Side-chain swaps in a minibinder for THEM4

The target is the acyl-coenzyme A thioesterase THEM4 from a Chloroflexota bacterium.

Target sequence: MAGVALKSYPNCFGCGSDNPIGLKLSYRIEGENVVTDFVPQEEHQGWPGITHGGIITSLLYEVMENYPYQNGIVAMMRGMETRFRRPINTGQKITAKSWLVKESGRILKIGGSLTDDDDVLLAQGEADLLVLREDQIERLGIS

Starting binder: GEVEDLGGGRARVTVVIEVDVEDGEITPTQLILVMWEARKRAAEEVRSEIQVLEQLIQKEKLSDTRVRVRVTLLVRKLRER

In silico complex, binder last:
């Protein structure tokens, strides 16, 4: 009987504790959402005092990719869209959330958002993730 | 389910859920729903809101139409009653 365990990857760019350039995200479940918080620092800026769009995209990527994983499903990103709604200042706490939009065959469509403490939408995304077969998971060493 | 109190606000909770399936296979959406139910039952059993620290999901085909899912959650209690 095969099991799927939640596993830590210490050099992961998103959640790795040992990655000196990583975002060091930690995820939680709130209702039907996978959620994480982030406070951009000066080294994450693009224009002075403003968070780089690549960091924003990475946060959306991470929270959407983690949605199936937090529910015991290993899936790999096939594509994503990012829409930037408002500038995000460095030092501003933001909350990233993801949710299931729909399942179509082996594709999970996952939505994501970044909001501030007042639930104002700062950025949003949508992604297609391909659910991996057990033999693919075993060959990749992913659990 | 089974609850093992680990002290320090931590517990290990095992929840077993059986699901009707086709061809002995649980779908991704079904598994997502199982996990929501498992976390709900775990919170009810420890009588607290929980943070899931670790999880183990074990699937067993019982027949072509039924799968058993055993979910073991290591949780931290966030607010006890």
């Amino acid at each position: 009987m095969a099991g799927v365990a939640l596993k830590s990857y210490p050099n992961c760019f998103g959640c790795g504790s040992d990655n000196p350039i990583g975002l060091k995200l930690s995820y939680r479940i709130e209702g039907e959402n996978v959620v994480t918080d982030f406070v951009p620092q000066e080294e994450h800026q693009g224009w002075p005092g403003i968070t780089h769009g690549g960091i924003i995209t990475s946060l959306l990527y991470e929270v959407m990719e983690n949605y199936p994983y937090q529910n015991g499903i290993v899936a790999m990103m096939r594509g994503m869209e990012t829409r930037f709604r408002r500038p995000i200042n460095t030092g501003q706490k933001i909350t990233a959330k993801s949710w299931l939009v729909k399942e179509s065959g082996r594709i999970l469509k996952i939505g994501g958002s970044l909001t501030d403490d007042d639930d104002v939408l700062l950025a949003q995304g949508e992604a297609d993730l391909l659910v991996l077969r057990e033999d693919q998971i075993e060959r990749l060493g992913i659990s | 389910g089974e609850v093992e109190d680990l002290g320090g606000g931590r517990a290990r909770v095992t929840v077993v859920i059986e699901v009707d399936v086709e061809d002995g296979e649980i779908t991704p959406t079904q598994l997502i729903l199982v996990m929501w139910e498992a976390r709900k039952r775990a919170a009810e059993e420890v009588r607290s809101e929980i943070q899931v620290l670790e999880q183990l999901i074990q699937k067993e085909k019982l027949s072509d139409t039924r799968v058993r899912v055993r979910v073991t959650l290591l949780v931290r209690k966030l607010r006890e009653r």

All structures and binding effects described here are computed predictions, not laboratory measurements.

1. Q: What happens when the binder's helix takes Trp36 to His and its third strand takes Ile57 to Val? A: The predicted effect is positive, and this variant becomes the parent sequence. Trp36 lay against target Glu32, whereas the smaller His only grazes target Gly31. Val57 keeps the backbone hydrogen bonding with target Val4, and binder Leu31 gains contact with target Ile73. Less bulk may help the binder settle, though neither swap is tested alone.

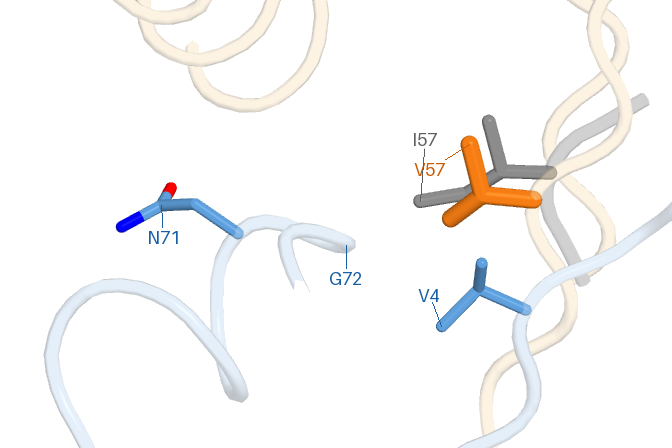
Binder Ile57 to Val near target Val4, Asn71 and Gly72, with the old side chain gray, the new one orange and target residues blue. The close-ups each come from a single predicted structure, whose polar contacts are dashed; the text counts only contacts that most of the models share.

2. Q: How does the binder fare with Val16 to Thr, His36 to Lys and Val57 to Ile? A: The predicted effect is negative, so the parent stays. Position 16 remains off the interface. Lys36 forms a salt bridge with target Glu32 and Ile57 reaches target Gly72, but binder Leu31 and Ile32 lose target Ile73 and Tyr67, respectively. That lost hydrophobic contact may outweigh the gains.

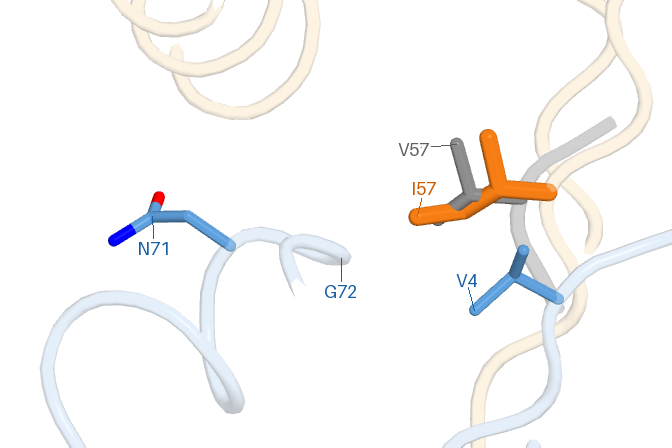
Binder Val57 to Ile near target Val4, Asn71 and Gly72.

3. Q: What about Lys59 to Gln and Glu60 to Arg, in the binder's third strand? A: The predicted effect is neutral, and neither is kept. Both old residues only brushed the target's N-terminus. Gln59 still skims target Met1, while Arg60 has no lasting contact.

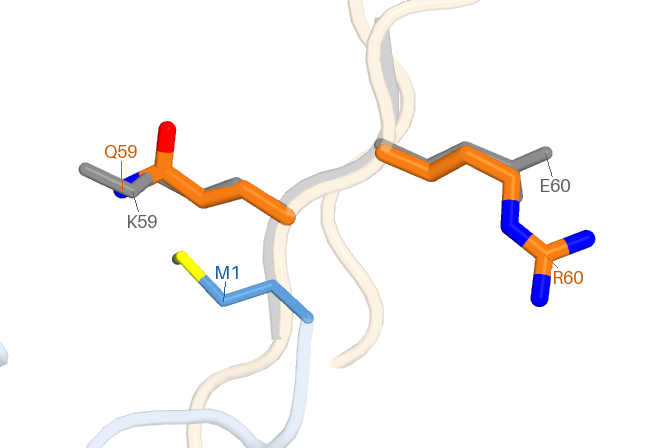
Binder Lys59 to Gln and Glu60 to Arg near target Met1.

4. Q: What follows from binder Ile32 to Phe and Gln55 to Asn? A: A strongly negative effect is predicted, and the parent stands. Phe32 keeps target Tyr67, Asn71 and Ile73 and adds Leu100. The shorter Asn55 still pairs with target Leu6 but loses the hydrogen bond to the backbone of target Gln70. That loss, or crowding by the ring, could be responsible.

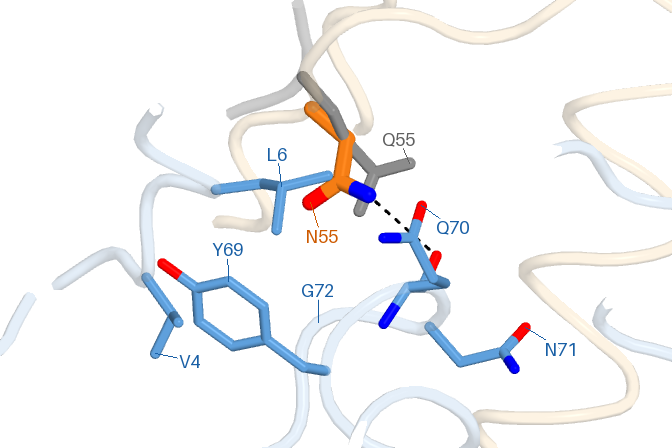
Binder Gln55 to Asn near target Leu6, Gln70 and Asn71.

5. Q: How do binder Leu31 to Phe, Arg39 to Glu and Gln58 to Arg play out? A: The predicted effect is strongly negative, and the variant is dropped. In the parent, Leu31 meets target Ile73, Gln58 meets target Gly3, and Arg39 lies against target Ile29 while hydrogen-bonding to target Asn71. The variant cannot be placed reliably on the target, so the cause is unclear.

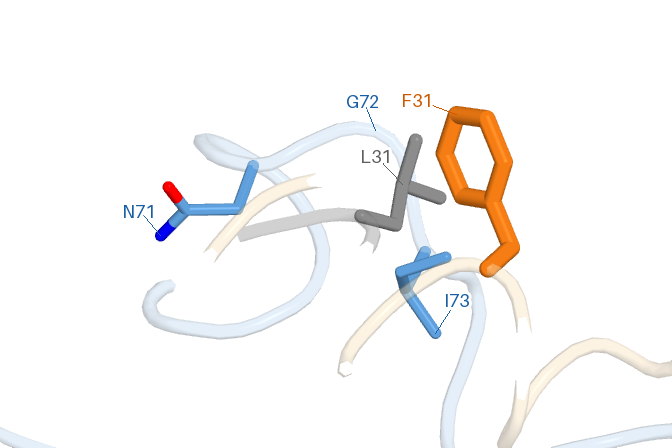
Binder Leu31 to Phe near target Asn71, Gly72 and Ile73.

6. Q: And binder Thr29 to Asn, Met35 to Ser and Gln55 to Val? A: Here the predicted effect is sharply negative, leaving the parent in place. Thr29 hydrogen-bonded to target Glu103, Met35 covered target Asn71, and Gln55 joined target Leu6 and Gln70. No dependable binding arrangement emerges, perhaps because several anchors change together.

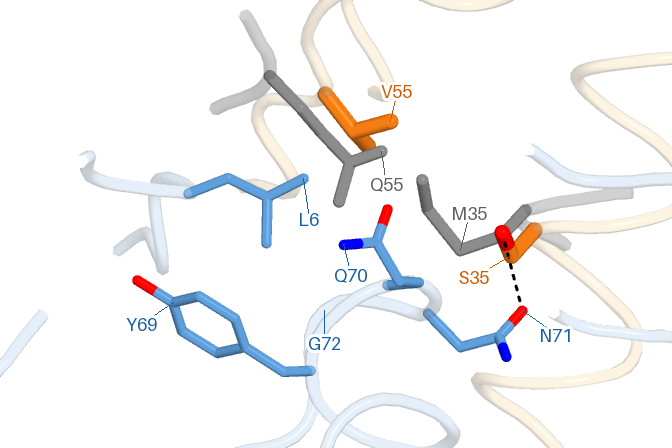
Binder Gln55 to Val and Met35 to Ser near target Leu6, Gln70 and Asn71.

7. Q: What does Met35 to Ser do alongside Arg39 to Gly in the binder's helix? A: The variant is discarded, with a strongly negative predicted effect. Both long side chains reached target Asn71, and without them the binder's position is uncertain. Ser and Gly probably leave that surface uncovered, and Gly may also loosen the helix.

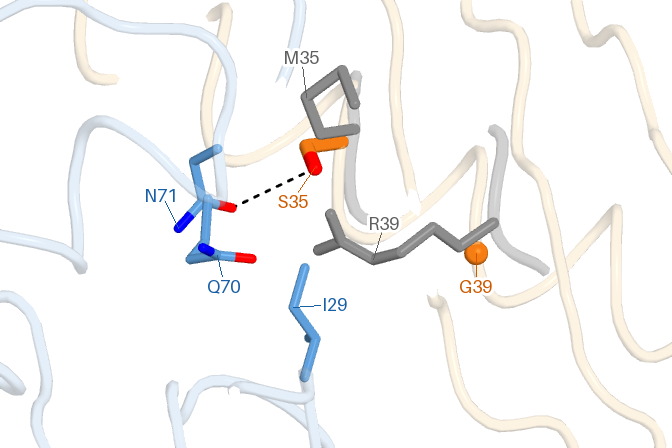
Binder Met35 to Ser and Arg39 to Gly near target Ile29, Gln70 and Asn71.

8. Q: What comes of Val52 to Gln, Gln55 to Leu and Lys59 to Arg along the binder's third strand? A: Their predicted effect is positive, giving a new parent. Val52 had no stable contact, but Gln52 hydrogen-bonds to target Gln70, including its backbone, which binder Arg39 now reaches too. Leu55 gives up its own bond there, keeps target Leu6 and adds Asn71. Arg59 pairs backbones with target Ala2, although binder Leu56 loses target Gly3. Gln52 seems to take over the polar role, freeing position 55 for nonpolar contact.

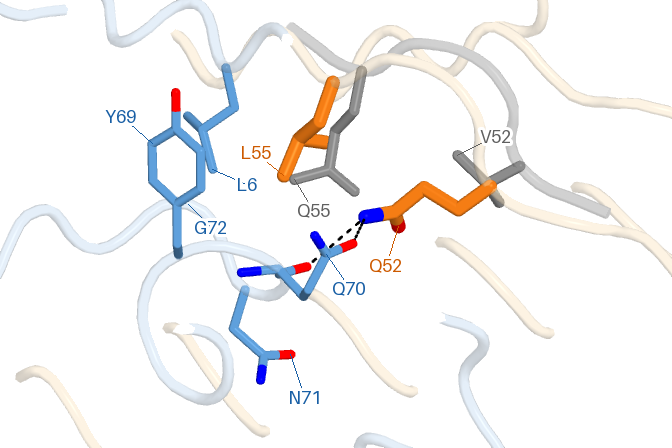
Binder Gln55 to Leu and Val52 to Gln near target Leu6, Gln70 and Asn71.

9. Q: How does the binder respond to Arg39 to Tyr, Gln52 to Ala and Glu54 to Asp? A: The prediction is strongly negative, and the parent is retained. Tyr39 keeps target Ile29 and Gln70 but loses the bond to Asn71, Ala52 cannot reproduce the Gln70 bonds, and position 54 stays peripheral. Binder His36 gains a bond to target Tyr67, while binder Pro28 and Leu55 lose target Leu108 and Asn71, respectively. The thinner polar network is a likely cause.

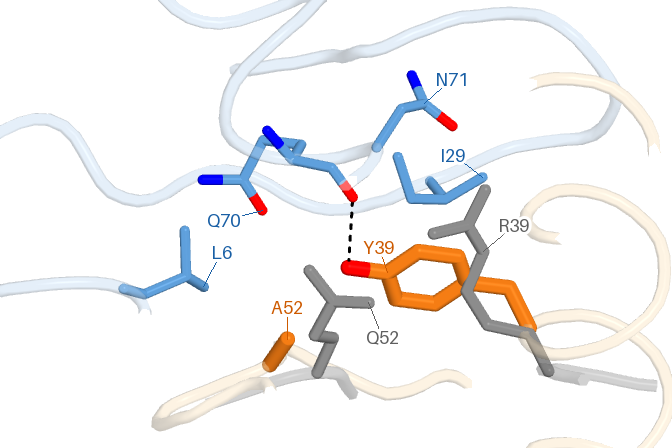
Binder Arg39 to Tyr and Gln52 to Ala near target Leu6, Ile29, Gln70 and Asn71.

10. Q: What is the result of binder Gln52 to Pro with Val57 to Ile? A: The predicted effect is large and negative, so neither carries forward. Pro52 abandons the bonds to target Gln70 and may distort the strand. Ile57 again reaches target Gly72, while binder Leu55 loses target Asn71.

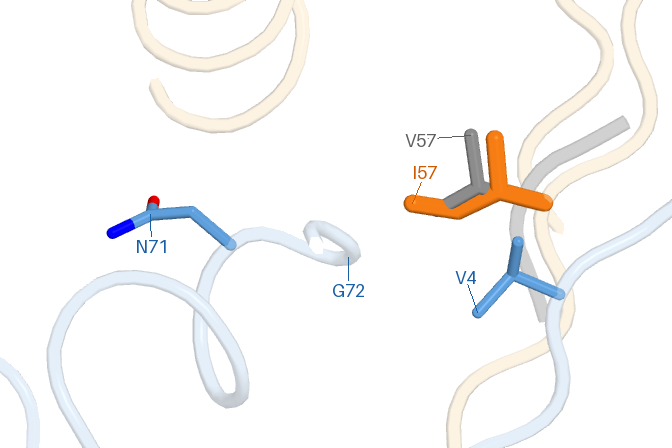
Binder Val57 to Ile beside target Val4, Asn71 and Gly72.

11. Q: What do Thr29 to Leu and Leu31 to Arg bring to the binder's helix? A: A positive predicted effect makes this the parent. Leu29 keeps the backbone bond to target Glu103 and replaces Thr's side-chain bond with nonpolar contact. Arg31 still lies against target Ile73 and adds a bond to the target's Gly72 backbone, suggesting that a long stem with a polar tip suits this spot. Binder Ile32 trades target Asn71 for Leu100 and Leu108, and binder Arg59 gains a salt bridge with target Glu134. Binder Gln52 now bonds only to the backbone of target Gln70.

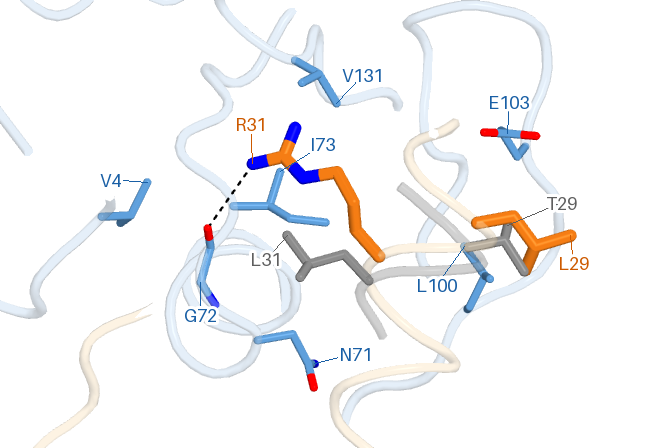
Binder Leu31 to Arg and Thr29 to Leu near target Gly72, Ile73 and Glu103.

12. Q: Do binder Glu44 to Asp, in the helix, and Glu49 to Asp, in the third strand, matter? A: Their predicted effect is neutral, and the parent stays. Both preserve charge, and neither position engages the target before or after.

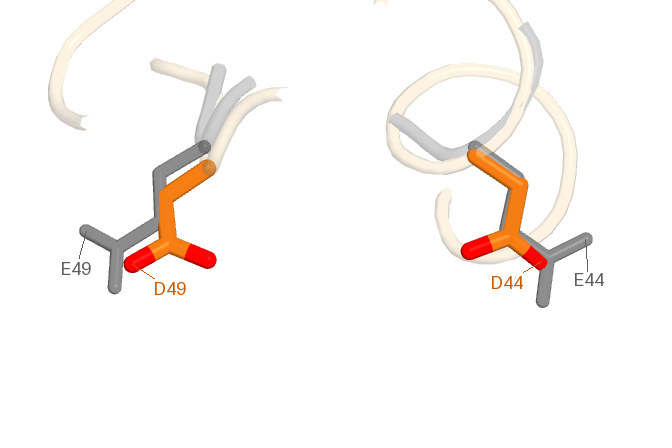
Binder Glu44 to Asp and Glu49 to Asp, with no target residue close enough to draw.

13. Q: What about binder Lys40 to Glu and Gln51 to Lys? A: The prediction is essentially unchanged, so they are left behind. Position 40 stays clear of the target. Lys51 gains a hydrogen bond to target Ser26, which may be too peripheral to help.

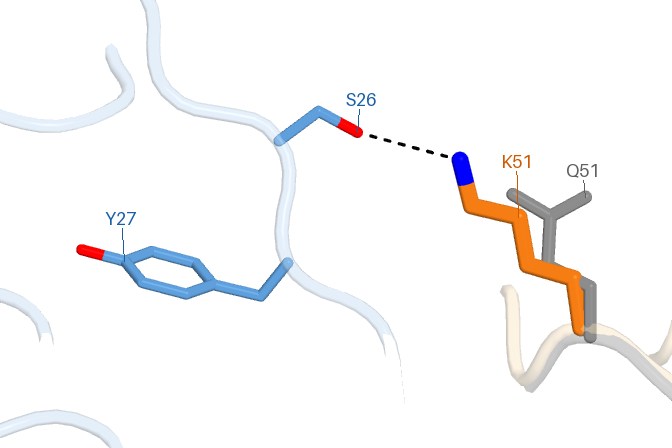
Binder Gln51 to Lys near target Ser26 and Tyr27.

14. Q: Where do binder Arg39 to Asn and Arg59 to Glu lead? A: They give a strongly negative predicted effect and are not kept. Asn39 still touches target Ile29 but loses the bonds to Gln70 and Asn71. Glu59 keeps its backbone pairing but forfeits the salt bridge and may repel target Glu134. Binder Pro28 loses target Leu108, and binder Gln52 regaining its side-chain bond to target Gln70 apparently cannot compensate.

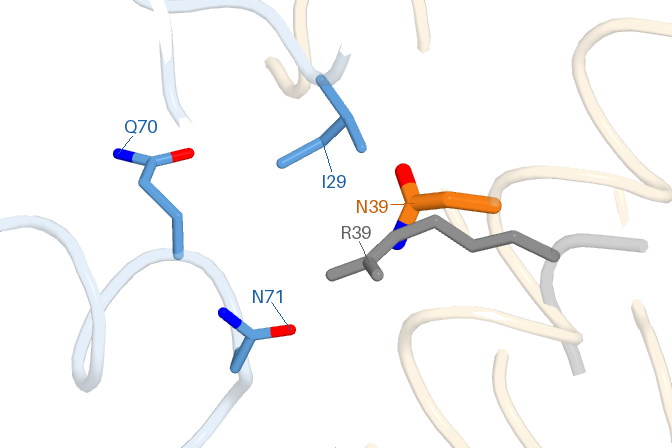
Binder Arg39 to Asn near target Ile29, Gln70 and Asn71.

15. Q: How do binder Glu18 to Asp, Gln51 to Lys and Thr65 to Arg compare with the parent? A: The predicted effect is neutral, so the parent remains. Strand position 18 and loop position 65 lie off the interface, and Lys51 merely skims target Ser26 and Tyr27.

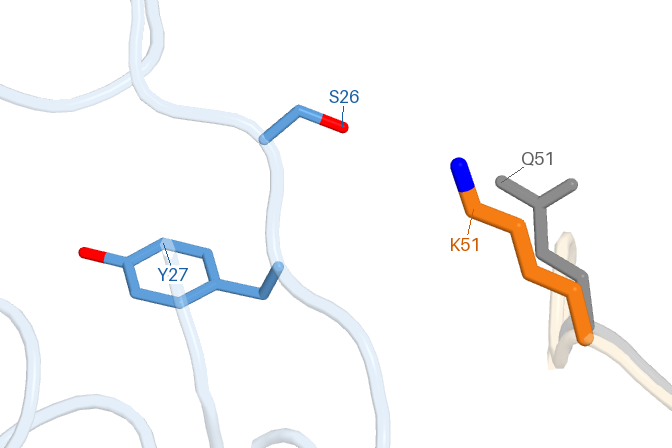
Binder Gln51 to Lys beside target Ser26 and Tyr27.

16. Q: What happens with binder Glu45 to Ala and Arg79 to Gly? A: No real change is predicted, and neither is adopted. These helix and fourth-strand positions make no lasting target contact with either side chain.

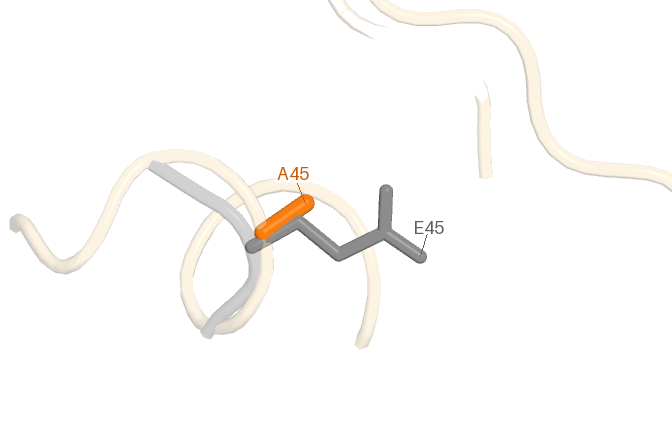
Binder Glu45 to Ala, with no target residue close enough to draw.

17. Q: What results from binder Ile32 to Lys, Arg39 to Gln and Arg59 to Gln? A: The predicted effect is strongly negative, and the parent holds. No trustworthy complex emerges. Plausibly, Lys32 brings a charge into the hydrophobic patch that Ile occupied, while the glutamines lack the reach and charge that served target Gln70, Asn71 and Glu134.

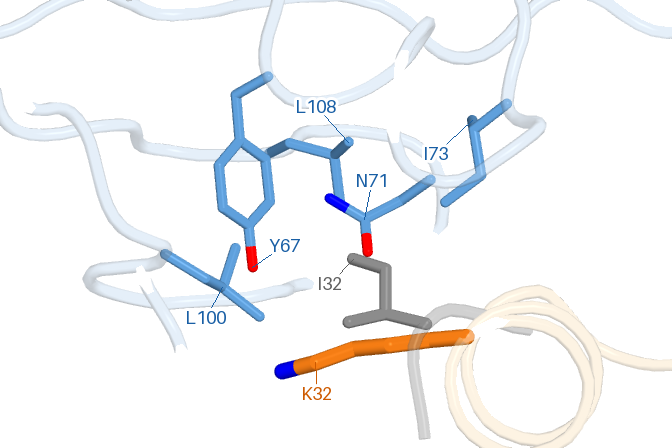
Binder Ile32 to Lys near target Tyr67, Ile73, Leu100 and Leu108.

The best design is variant 11, which also carries the swaps of variants 1 and 8. It is predicted to be far better than the start, with a confidently modelled interface.

Final binder: GEVEDLGGGRARVTVVIEVDVEDGEITPLQRILVMHEARKRAAEEVRSEIQQLELLVQREKLSDTRVRVRVTLLVRKLRER

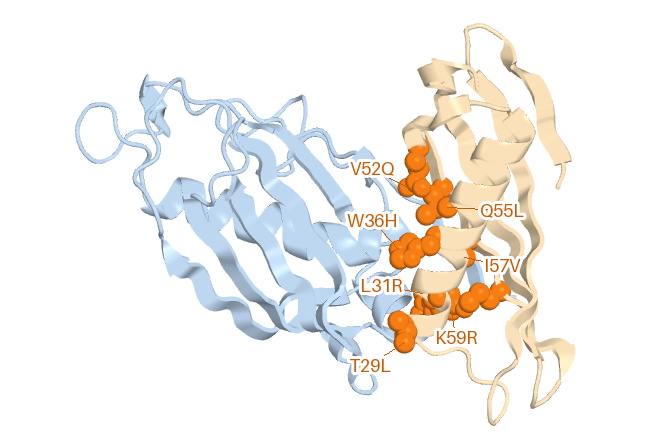
The final complex, with the target pale blue, the binder pale orange and side chains that differ from the start as orange spheres.

Because swaps come in groups, preferences at single positions are inferences. On the binder's helix, the predictions favor nonpolar Pro28, Leu29 and Ile32 against the target surface formed by Tyr67, Ile73, Leu100, Glu103, Leu108 and Val131. They favor long side chains nearby: binder Arg31 reaching target Gly72, and binder Met35 and Arg39 at target Asn71. His is the favored residue at binder position 36.

On the binder's third strand, they favor backbone pairing of Leu55, compact Val57 and Arg59 with target Leu6, Val4 and Ala2, respectively. Binder Gln52 supplies a hydrogen bond to target Gln70, and the positive charge of Arg59 complements target Glu134.

The predictions argue against replacing binder Arg39 or Gln52, shrinking Met35, putting Phe or Lys at position 32, or making position 59 acidic, since every such variant fares far worse. The swaps tried outside the interface make little predicted difference on their own.